# Substitutions in an antibody Fv modelled against aspartyl/asparaginyl beta-hydroxylase

The target was aspartyl/asparaginyl beta-hydroxylase from Sphingorhabdus sp. SMR4y.

Target sequence: MSYDTRAWFIWKDLLMPIMDHATRQYGYRERAYPKSMFARLAAGKVIEPHCDGAGSHLLTHKIHIPLATTPDATFQVAGETFHLPAGHAFEVNNIVEHGAFNRGQTDRIHFIFEMYDASQLSSQAA

Starting Fv, numbered sequentially along each chain: VH: QVQLQESGAELVRPGASVKLSCKASGYIIIIQFVNWVKQRPGQGLEWIGNILAIIGSINYNQKFKDKATLTVDKSSNTAYIQLSSPTSEDSAVYYCTRRSDTTDYWGQGTTLTVSA VL: DIQLTQSPALMSASPGEKVTMTCSASSSLKNIYWYQQKPRSSPKPWIYLTSKLASGVPARFSGSGSGTSYSLTISSMEAEDAATYYCQQIYNNTATFGGGTKLELK

Modelled complex:
């Protein structure tokens, strides 16, 4: 869990319903959300292209819900550039080289969380 | 479908605090900025401020910083603007809007009249 | 803070005329937005990101500009285009409107 203790009540009552709704289409029987954060990319700022670390990140979906954005805020993933519109949820491939660019004049704010199928982590007799 | 339904017209005496509402349907109000805009009769649009409730971000036009207070009630999916110590200068139509990166949704406006 | 100055404040055009109105910014901007407002109605999004038409906006409308100078153009005036047009900028989670251009049918 990547949020502080005052965030627990926000997480339970506010963020979990949003994450559950955004990930329903995956069809997993049991979903877990090991990390969540709010990320601000200030106007004119860049997150240089990079690869995320290996390990448990390879087993999880990384989901962005843009809260405030403009089409001048873009992602680059494996050389392809695109914009993530506000009010929708998007899986972003963090295994390949990726970066973010805010060439606009207002902050870009995303809710970002990780999700995995928790039903596959237990070795249970079926 | 996204809709913003504002409260009905208000007539208030000077100095009596007033709270106008903007109920959202078709989306979760706390995950997008709600903006408030003032328009006096026969005059242009003035941006008052906005609120993104999920992260506690509240921004005001400096002109309105001591006049307006923006809040959101998650359980009713409703945004509010409270105007302190209203004067005749506060008589106007007040709009709430939800800004998207490709579209805006506007409420119908609430007419506030502050009696002399 | 960024100020927007719209010119002219008031203008008239006959059906079929080309109409151009301007929005000048006190500082360089990346984009601006335009709204159309008719009497007794809320403003309607009209042009976003300087040049992109909002849904339902007739193709006779266009927007252009960069830096501190932006314009809205109607290639051929129609009676329904009579309205007040506002430009808007958004910077650092705040916004500013221009003073408006009232366009009347001559």
């Amino acid at each position: 869990m990547s949020y502080d203790t005052r965030a627990w009540f926000i997480w339970k009552d506010l963020l979990m319903p949003i994450m559950d709704h955004a990930t329903r289409q995956y069809g997993y029987r049991e979903r877990a959300y090991p990390k969540s954060m709010f990320a601000r990319l200030a106007a004119g700022k860049v997150i240089e292209p990079h690869c995320d670390g290996a390990g448990s990140h390879l087993l999880t979906h990384k989901i962005h819900i843009p809260l405030a954005t403009t089409p001048d805020a873009t992602f680059q993933v494996a050389g392809e550039t695109f914009h993530l519109p506000a009010g929708h949820a998007f899986e972003v491939n963090n295994i390949v080289e990726h970066g973010a660019f805010n060439r606009g004049q207002t902050d870009r704010i995303h809710f970002i969380f990780e999700m995995y199928d928790a039903s596959q982590l237990s070795s249970q007799a079926a | 479908q996204v809709q913003l339904q504002e409260s009905g017209a208000e007539l208030v005496r000077p100095g009596a605090s007033v709270k106008l509402s903007c109920k959202a349907s078709g989306y979760i109000i706390i995950i997008q900025f709600v903006n408030w805009v003032k328009q006096r009769p026969g005059q242009g649009l003035e941006w008052i401020g906005n609120i993104l409730a999920i992260i506690g971000s509240i921004n005001y036009n400096q002109k309105f910083k001591d006049k307006a207070t923006l809040t959101v009630d998650k359980s009713s999916n409703t945004a509010y603007i409270q105007l302190s110590s209203p004067t005749s200068e506060d008589s106007a139509v007040y709009y709430c809007t939800r800004r998207s990166d490709t579209t805006d949704y506007w409420g119908q406006g609430t007419t506030l009249t502050v009696s002399a | 803070d960024i100020q927007l100055t719209q010119s002219p404040a008031l203008m008239s055009a006959s059906p079929g005329e080309k109409v151009t109105m301007t929005c000048s910014a006190s500082s360089s901007l990346k984009n601006i937005y335009w709204y159309q407002q008719k009497p007794r109605s809320s403003p309607k999004p009209w042009i976003y990101l300087t040049s992109k038409l909002a849904s339902g906006v007739p193709a006779r409308f266009s927007g252009s500009g960069s830096g501190t100078s932006y314009s809205l153009t109607i290639s051929s005036m129609e009676a329904e285009d009579a309205a007040t047009y506002y430009c808007q900028q958004i910077y650092n989670n705040t916004a500013t409107f221009g003073g408006g251009t009232k366009l009347e049918l001559k």

All structures and binding effects were computed rather than measured, and may be mistaken.

## Round 1: VL Y33R/N92V

The VL Y33R/N92V mutant was expected to bind the target less avidly than the running best, then the starting design. VL Y33, in CDR-L1, had only grazed target T70, while VL N92, in CDR-L3, had formed a main-chain hydrogen bond with target Q105. The mutant could not be placed reliably on the target. Either the new charge or the branching of valine near that bond may have been responsible, and neither substitution was kept.

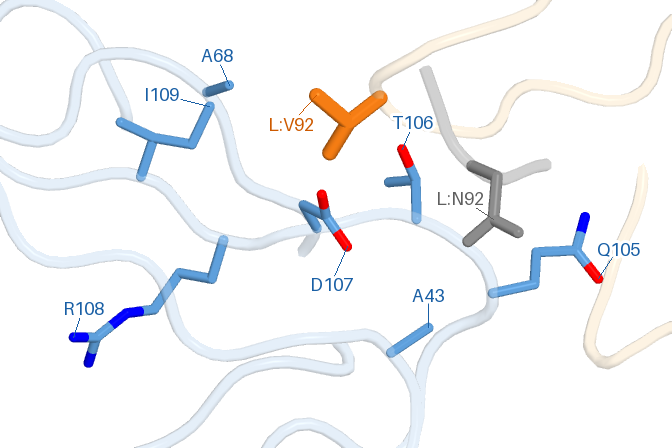
VL N92V laid onto the earlier design's pose near target Q105, T106 and D107, with the old side chain gray, the new one orange and target residues blue. Here and below, any dashes link polar atoms that lie close in one sampled model; the text follows the consensus of the predictions, so the two can differ.

## Round 2: VH I55L and VL N92G

Against the running best, VH I55L with VL N92G was predicted to leave binding about unchanged. Leucine in CDR-H2 rested on target F38 and I109 as isoleucine had, and glycine kept the main-chain bond to target Q105, which required no side chain. Elsewhere, VH I31 gained packing with target L67 and VL I90 with target T106, but VL N93 lost its hydrogen bonds to target T106. These shifts may have cancelled out, and the starting design was retained.

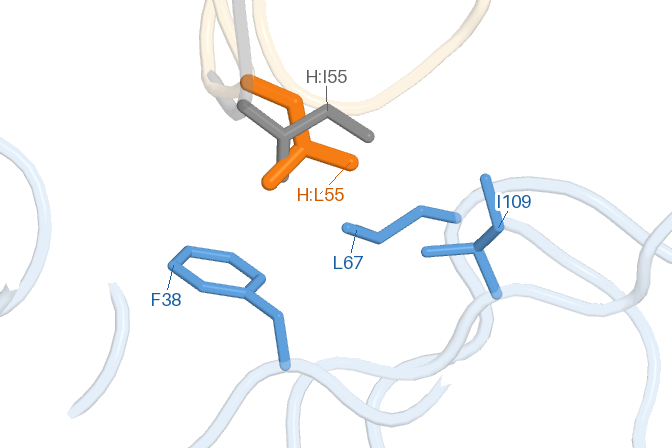
VH I55L with target F38, L67 and I109.

## Round 3: VH D101N and VL Y91V

In the model, VH D101N with VL Y91V appeared to impair binding severely. VH D101, in CDR-H3, had hydrogen-bonded to target H83 and lain against target T69, T70 and P85, while VL Y91 had packed against target Q105. No dependable binding mode emerged for the mutant. Neutralizing the carboxylate could have weakened the bond to histidine, and valine offered less surface than an aromatic ring, but the two effects could not be separated. The pair was discarded.

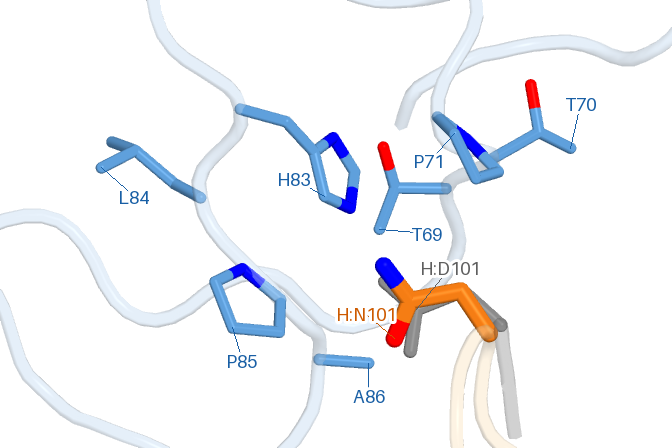
VH D101N with target T69, T70, H83 and P85.

## Round 4: VH Q32A

The VH Q32A mutant was expected to bind far less avidly than the running best. The CDR-H1 glutamine had made only marginal contact with target L67, A86 and G87, yet the alanine variant had no well-defined position on the target. Those contacts did not explain so large an effect; the glutamine may have supported the shape of its own loop. It stayed in place.

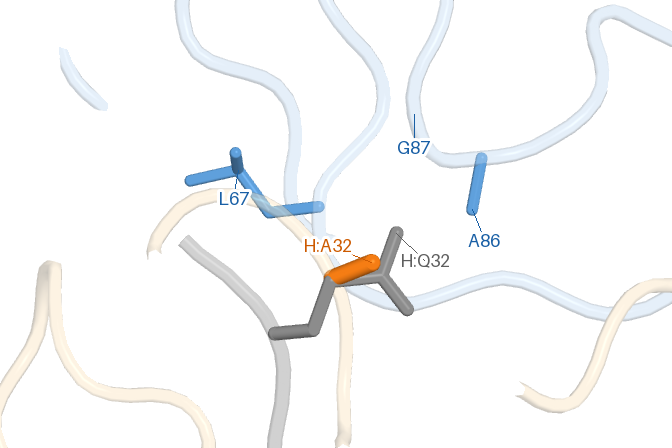
VH Q32A with target L67, A86 and G87.

## Round 5: VL Y33S/Y91W

Against the running best, VL Y33S/Y91W was predicted to make the Fv a poorer binder. It shrank the side chain beside target T70 and enlarged the one against target Q105, and the resulting complex was too uncertain for contacts to be assigned. VL Y33 had now been replaced in two unfavorable pairs, which suggested a structural role without establishing one. Both tyrosines were retained.

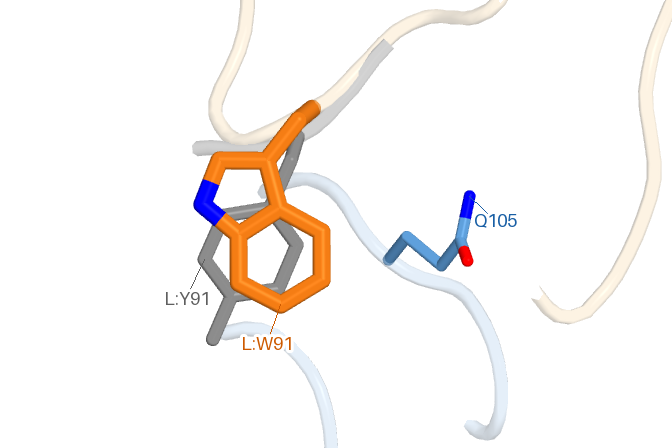
VL Y91W with target Q105.

## Round 6: VH I31L

VH I31L appeared to improve the modelled binding. The CDR-H1 isoleucine had just brushed target I18, in a helix, and target L67, in a strand, whereas leucine packed against both. Branching one carbon farther from the backbone probably let it reach this hydrophobic patch more fully. Although VL N93 lost a hydrogen bond to target T106, the mutant became the running best.

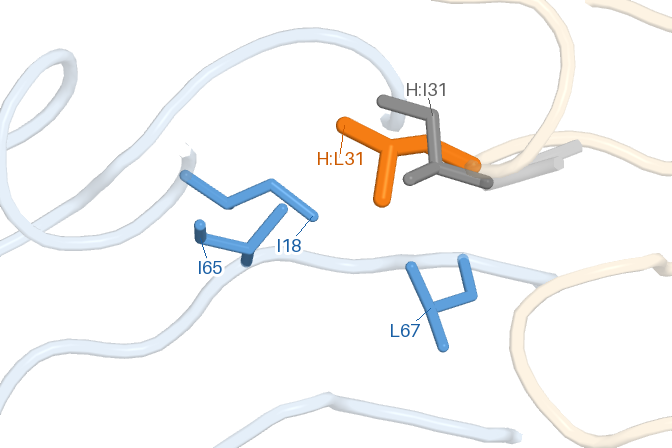
VH I31L with target I18, I65 and L67.

## Round 7: VL Y91W

The VL Y91W mutant, this time with no accompanying substitution, was expected to bind less avidly than the running best. Tryptophan packed against target Q105 as tyrosine had, and neighboring VL N92 registered a main-chain bond to the same residue. The contacts therefore did not account for the decline, although the larger ring may have fitted less comfortably. Tyrosine was kept.

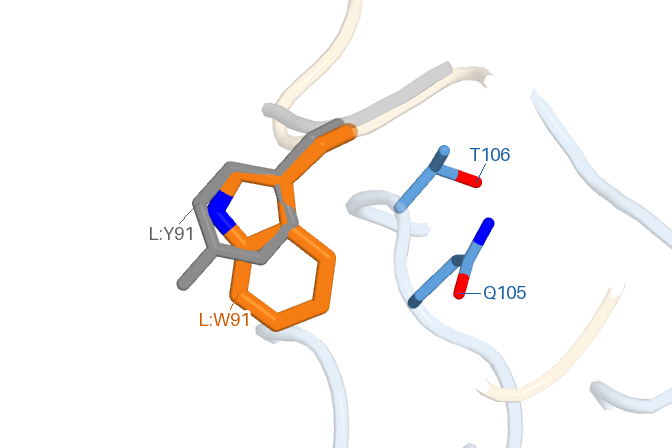
VL Y91W with target Q105 and T106.

## Round 8: VH I28N/S57E

Against the running best, VH I28N/S57E was predicted to yield a better binder. Neither original residue had made lasting contact with the target. VH N28, in CDR-H1, now lightly touched target I18, and VH E57, in CDR-H2, formed a salt bridge with target R40. In addition, VL L29 packed against target Q105 and VL N93 hydrogen-bonded to target D107. Pairing a carboxylate with the arginine was a plausible source of the gain, though this round did not isolate it. Both substitutions were carried forward.

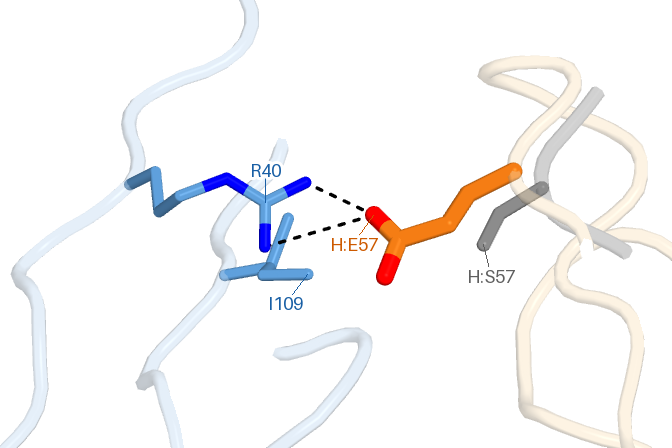
VH S57E with target R40 and I109.

## Round 9: VH I55L

VH I55L alone appeared to have essentially no effect on predicted binding. As in round 2, leucine took over the contacts with target F38 and I109. Unlike the same exchange at VH position 31, it reached nothing new, presumably because isoleucine already covered this surface. The running best was unchanged.

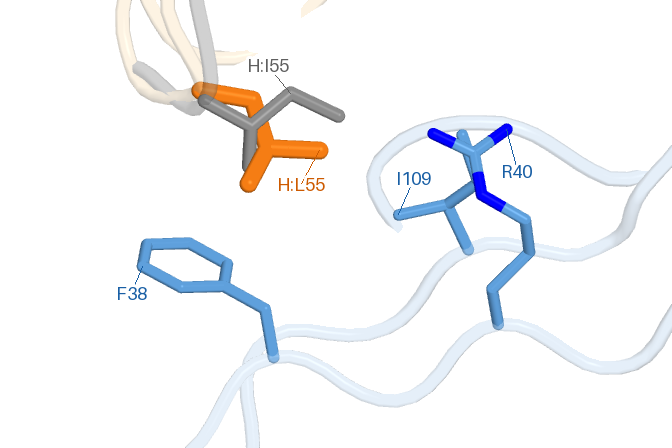
VH I55L with target F38, R40 and I109.

## Round 10: VH I54K and VL I90M

The mutant carrying VH I54K and VL I90M was expected to bind much less avidly than the running best. VH I54, in CDR-H2, had sat among target L15, F38 and L67, and VL I90 had hydrogen-bonded through its backbone to target Q105. The mutant gave no convincing complex. Burying a lysine among nonpolar side chains was the likelier cause, since methionine could in principle preserve a backbone bond, but neither substitution was tested alone. Both were dropped.

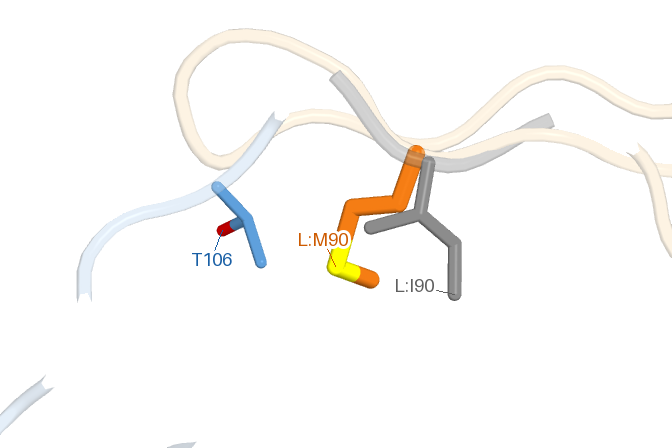
VL I90M laid onto the earlier design's pose near target T106.

## Round 11: VH E57G

Against the running best, VH E57G was predicted to leave the Fv a far poorer binder. The salt bridge with target R40 disappeared, glycine made no persistent contact in its place, and VH I55 no longer packed against target I109. This single substitution supported the importance of the glutamate introduced in round 8, although the flexibility of glycine may also have loosened CDR-H2. VH E57 was retained.

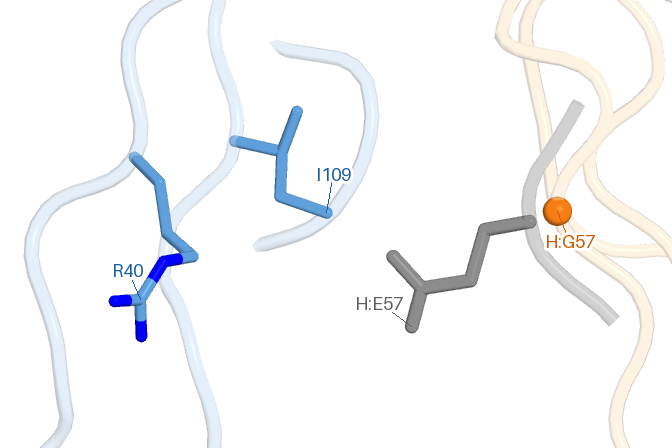
VH E57G with target R40 and I109.

## Round 12: VL N92S/N93T

VL N92S/N93T appeared to strengthen the computed binding. VL S92 kept the main-chain bond to target Q105 and added both main-chain and side-chain hydrogen bonds to target D107. VL T93 packed against target D107, giving up the hydrogen bonds that asparagine had made to target T106 and D107. VH F33 also gained contact with target I109. The shorter side chains may have let CDR-L3 settle closer to the target loop, with the serine hydroxyl suited to the aspartate. The pair, whose contributions were not resolved, entered the running best.

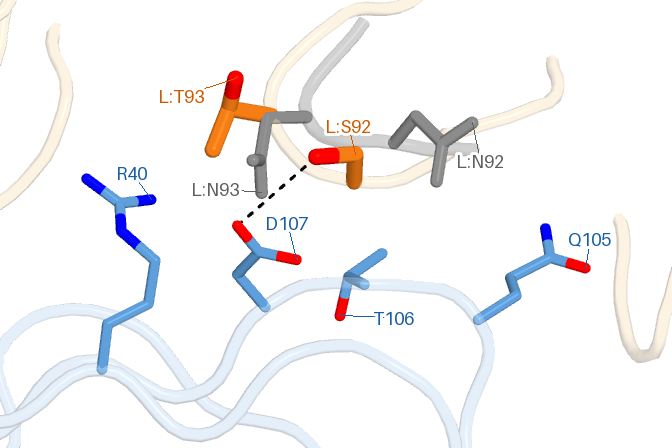
VL N92S/N93T with target Q105, T106 and D107.

## Round 13: VL I90E

The VL I90E mutant was expected to bind about as avidly as the running best. Glutamate preserved the backbone hydrogen bond to target Q105 but lost the packing that isoleucine had made with target T106. Tolerance of such different chemistry suggested that this CDR-L3 position contributed mainly through its backbone. The substitution was not adopted.

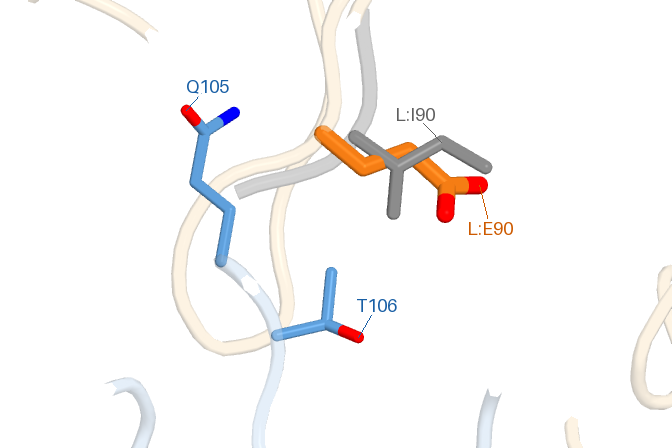
VL I90E with target Q105 and T106.

## Round 14: VH N28R/L31M

Against the running best, VH N28R/L31M was predicted to leave binding roughly unchanged. Arginine packed against target I18, which asparagine had only skimmed, and methionine reproduced the leucine contacts with target I18 and L67. However, VH L52 lost its packing with target L67. The longer side chains seemed to redistribute contact over the hydrophobic patch without a net gain, and they were not kept.

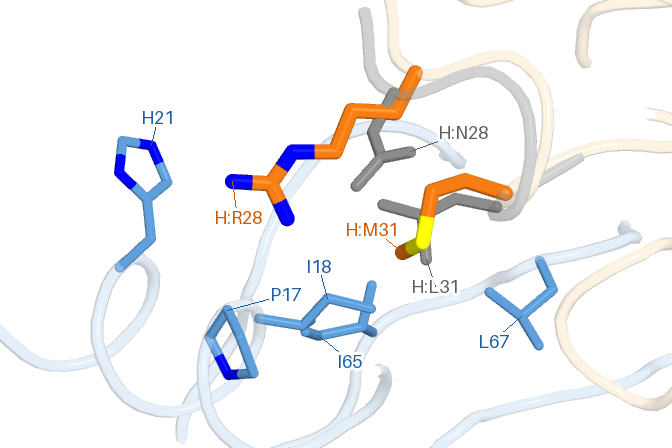
VH N28R/L31M with target P17, I18, H21 and L67.

## Round 15: VH I54W/D101M

VH I54W/D101M appeared to impair modelled binding greatly. VH I54 had been nestled against target L15, F38 and L67, while VH D101 had bonded to target H83 and packed against target P85. No trustworthy placement was found for the mutant. Tryptophan may have been too bulky for its site, and methionine could not reproduce the carboxylate's hydrogen bond. Either could have sufficed, and both were rejected.

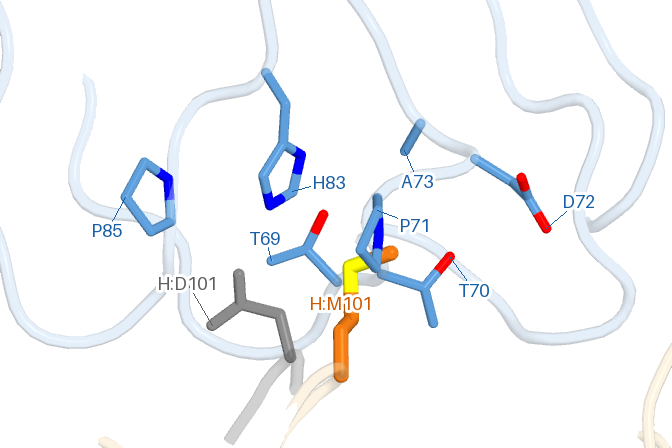
VH D101M laid onto the earlier design's pose near target T69, T70, H83 and P85.

## Round 16: VL N31Q

The VL N31Q mutant was expected to bind much as the running best did. The longer CDR-L1 amide still hydrogen-bonded to target D72, although the backbone bond to target Q105 was lost. Keeping an amide opposite the aspartate was apparently enough, and with nothing gained, asparagine remained.

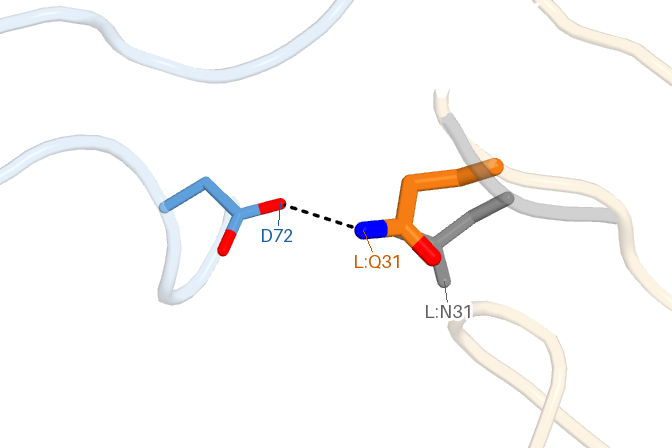
VL N31Q with target D72.

## Final design and preferences of the target

The best design overall was that of round 12, carrying VH I28N/I31L/S57E and VL N92S/N93T. It was predicted to bind far better than the starting Fv, and its interface was modelled with confidence.

Final sequence: VH: QVQLQESGAELVRPGASVKLSCKASGYNIILQFVNWVKQRPGQGLEWIGNILAIIGEINYNQKFKDKATLTVDKSSNTAYIQLSSPTSEDSAVYYCTRRSDTTDYWGQGTTLTVSA VL: DIQLTQSPALMSASPGEKVTMTCSASSSLKNIYWYQQKPRSSPKPWIYLTSKLASGVPARFSGSGSGTSYSLTISSMEAEDAATYYCQQIYSTTATFGGGTKLELK

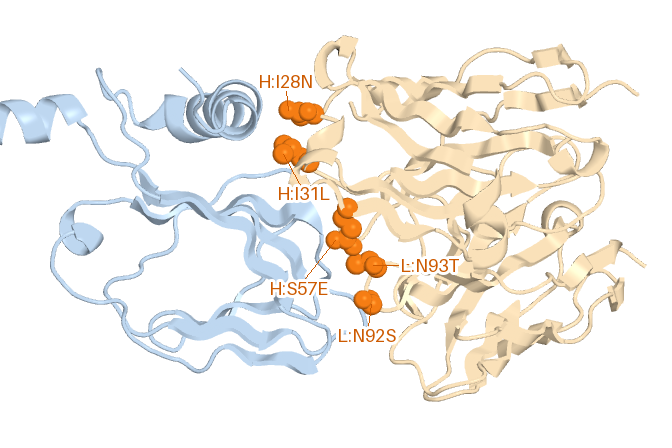
The whole final complex, with the target pale blue, the binder pale orange and side chains that differ from the start as orange spheres.

On the VH side, the predictions favored medium-sized nonpolar side chains against target L14, L15, I18, F38, L67 and I109. VH I30, L31, L52, I54 and I55 covered this surface together with the ring of VH F33. Leucine was preferred to isoleucine at VH position 31, whereas either served at VH position 55. Beside this patch, the models favored an acidic residue at VH position 57 for target R40, and the best design kept VH D101 bonded to target H83 and framework VH K74 bonded to the backbone of target D13.

On the VL side, the predictions favored backbone hydrogen bonds from CDR-L1 and CDR-L3 to target Q105, with VL Y91 packed alongside. They also favored the small hydroxyl-bearing pair VL S92 and T93 at target D107, and an amide at VL position 31 was suited to target D72.

The clearest changes to avoid, each predicted to weaken binding on its own, were VH Q32A, VH E57G and VL Y91W. Charge or bulk at VH I54 and replacement of VH D101 or VL Y33 were also disfavored, although that evidence came only from paired substitutions.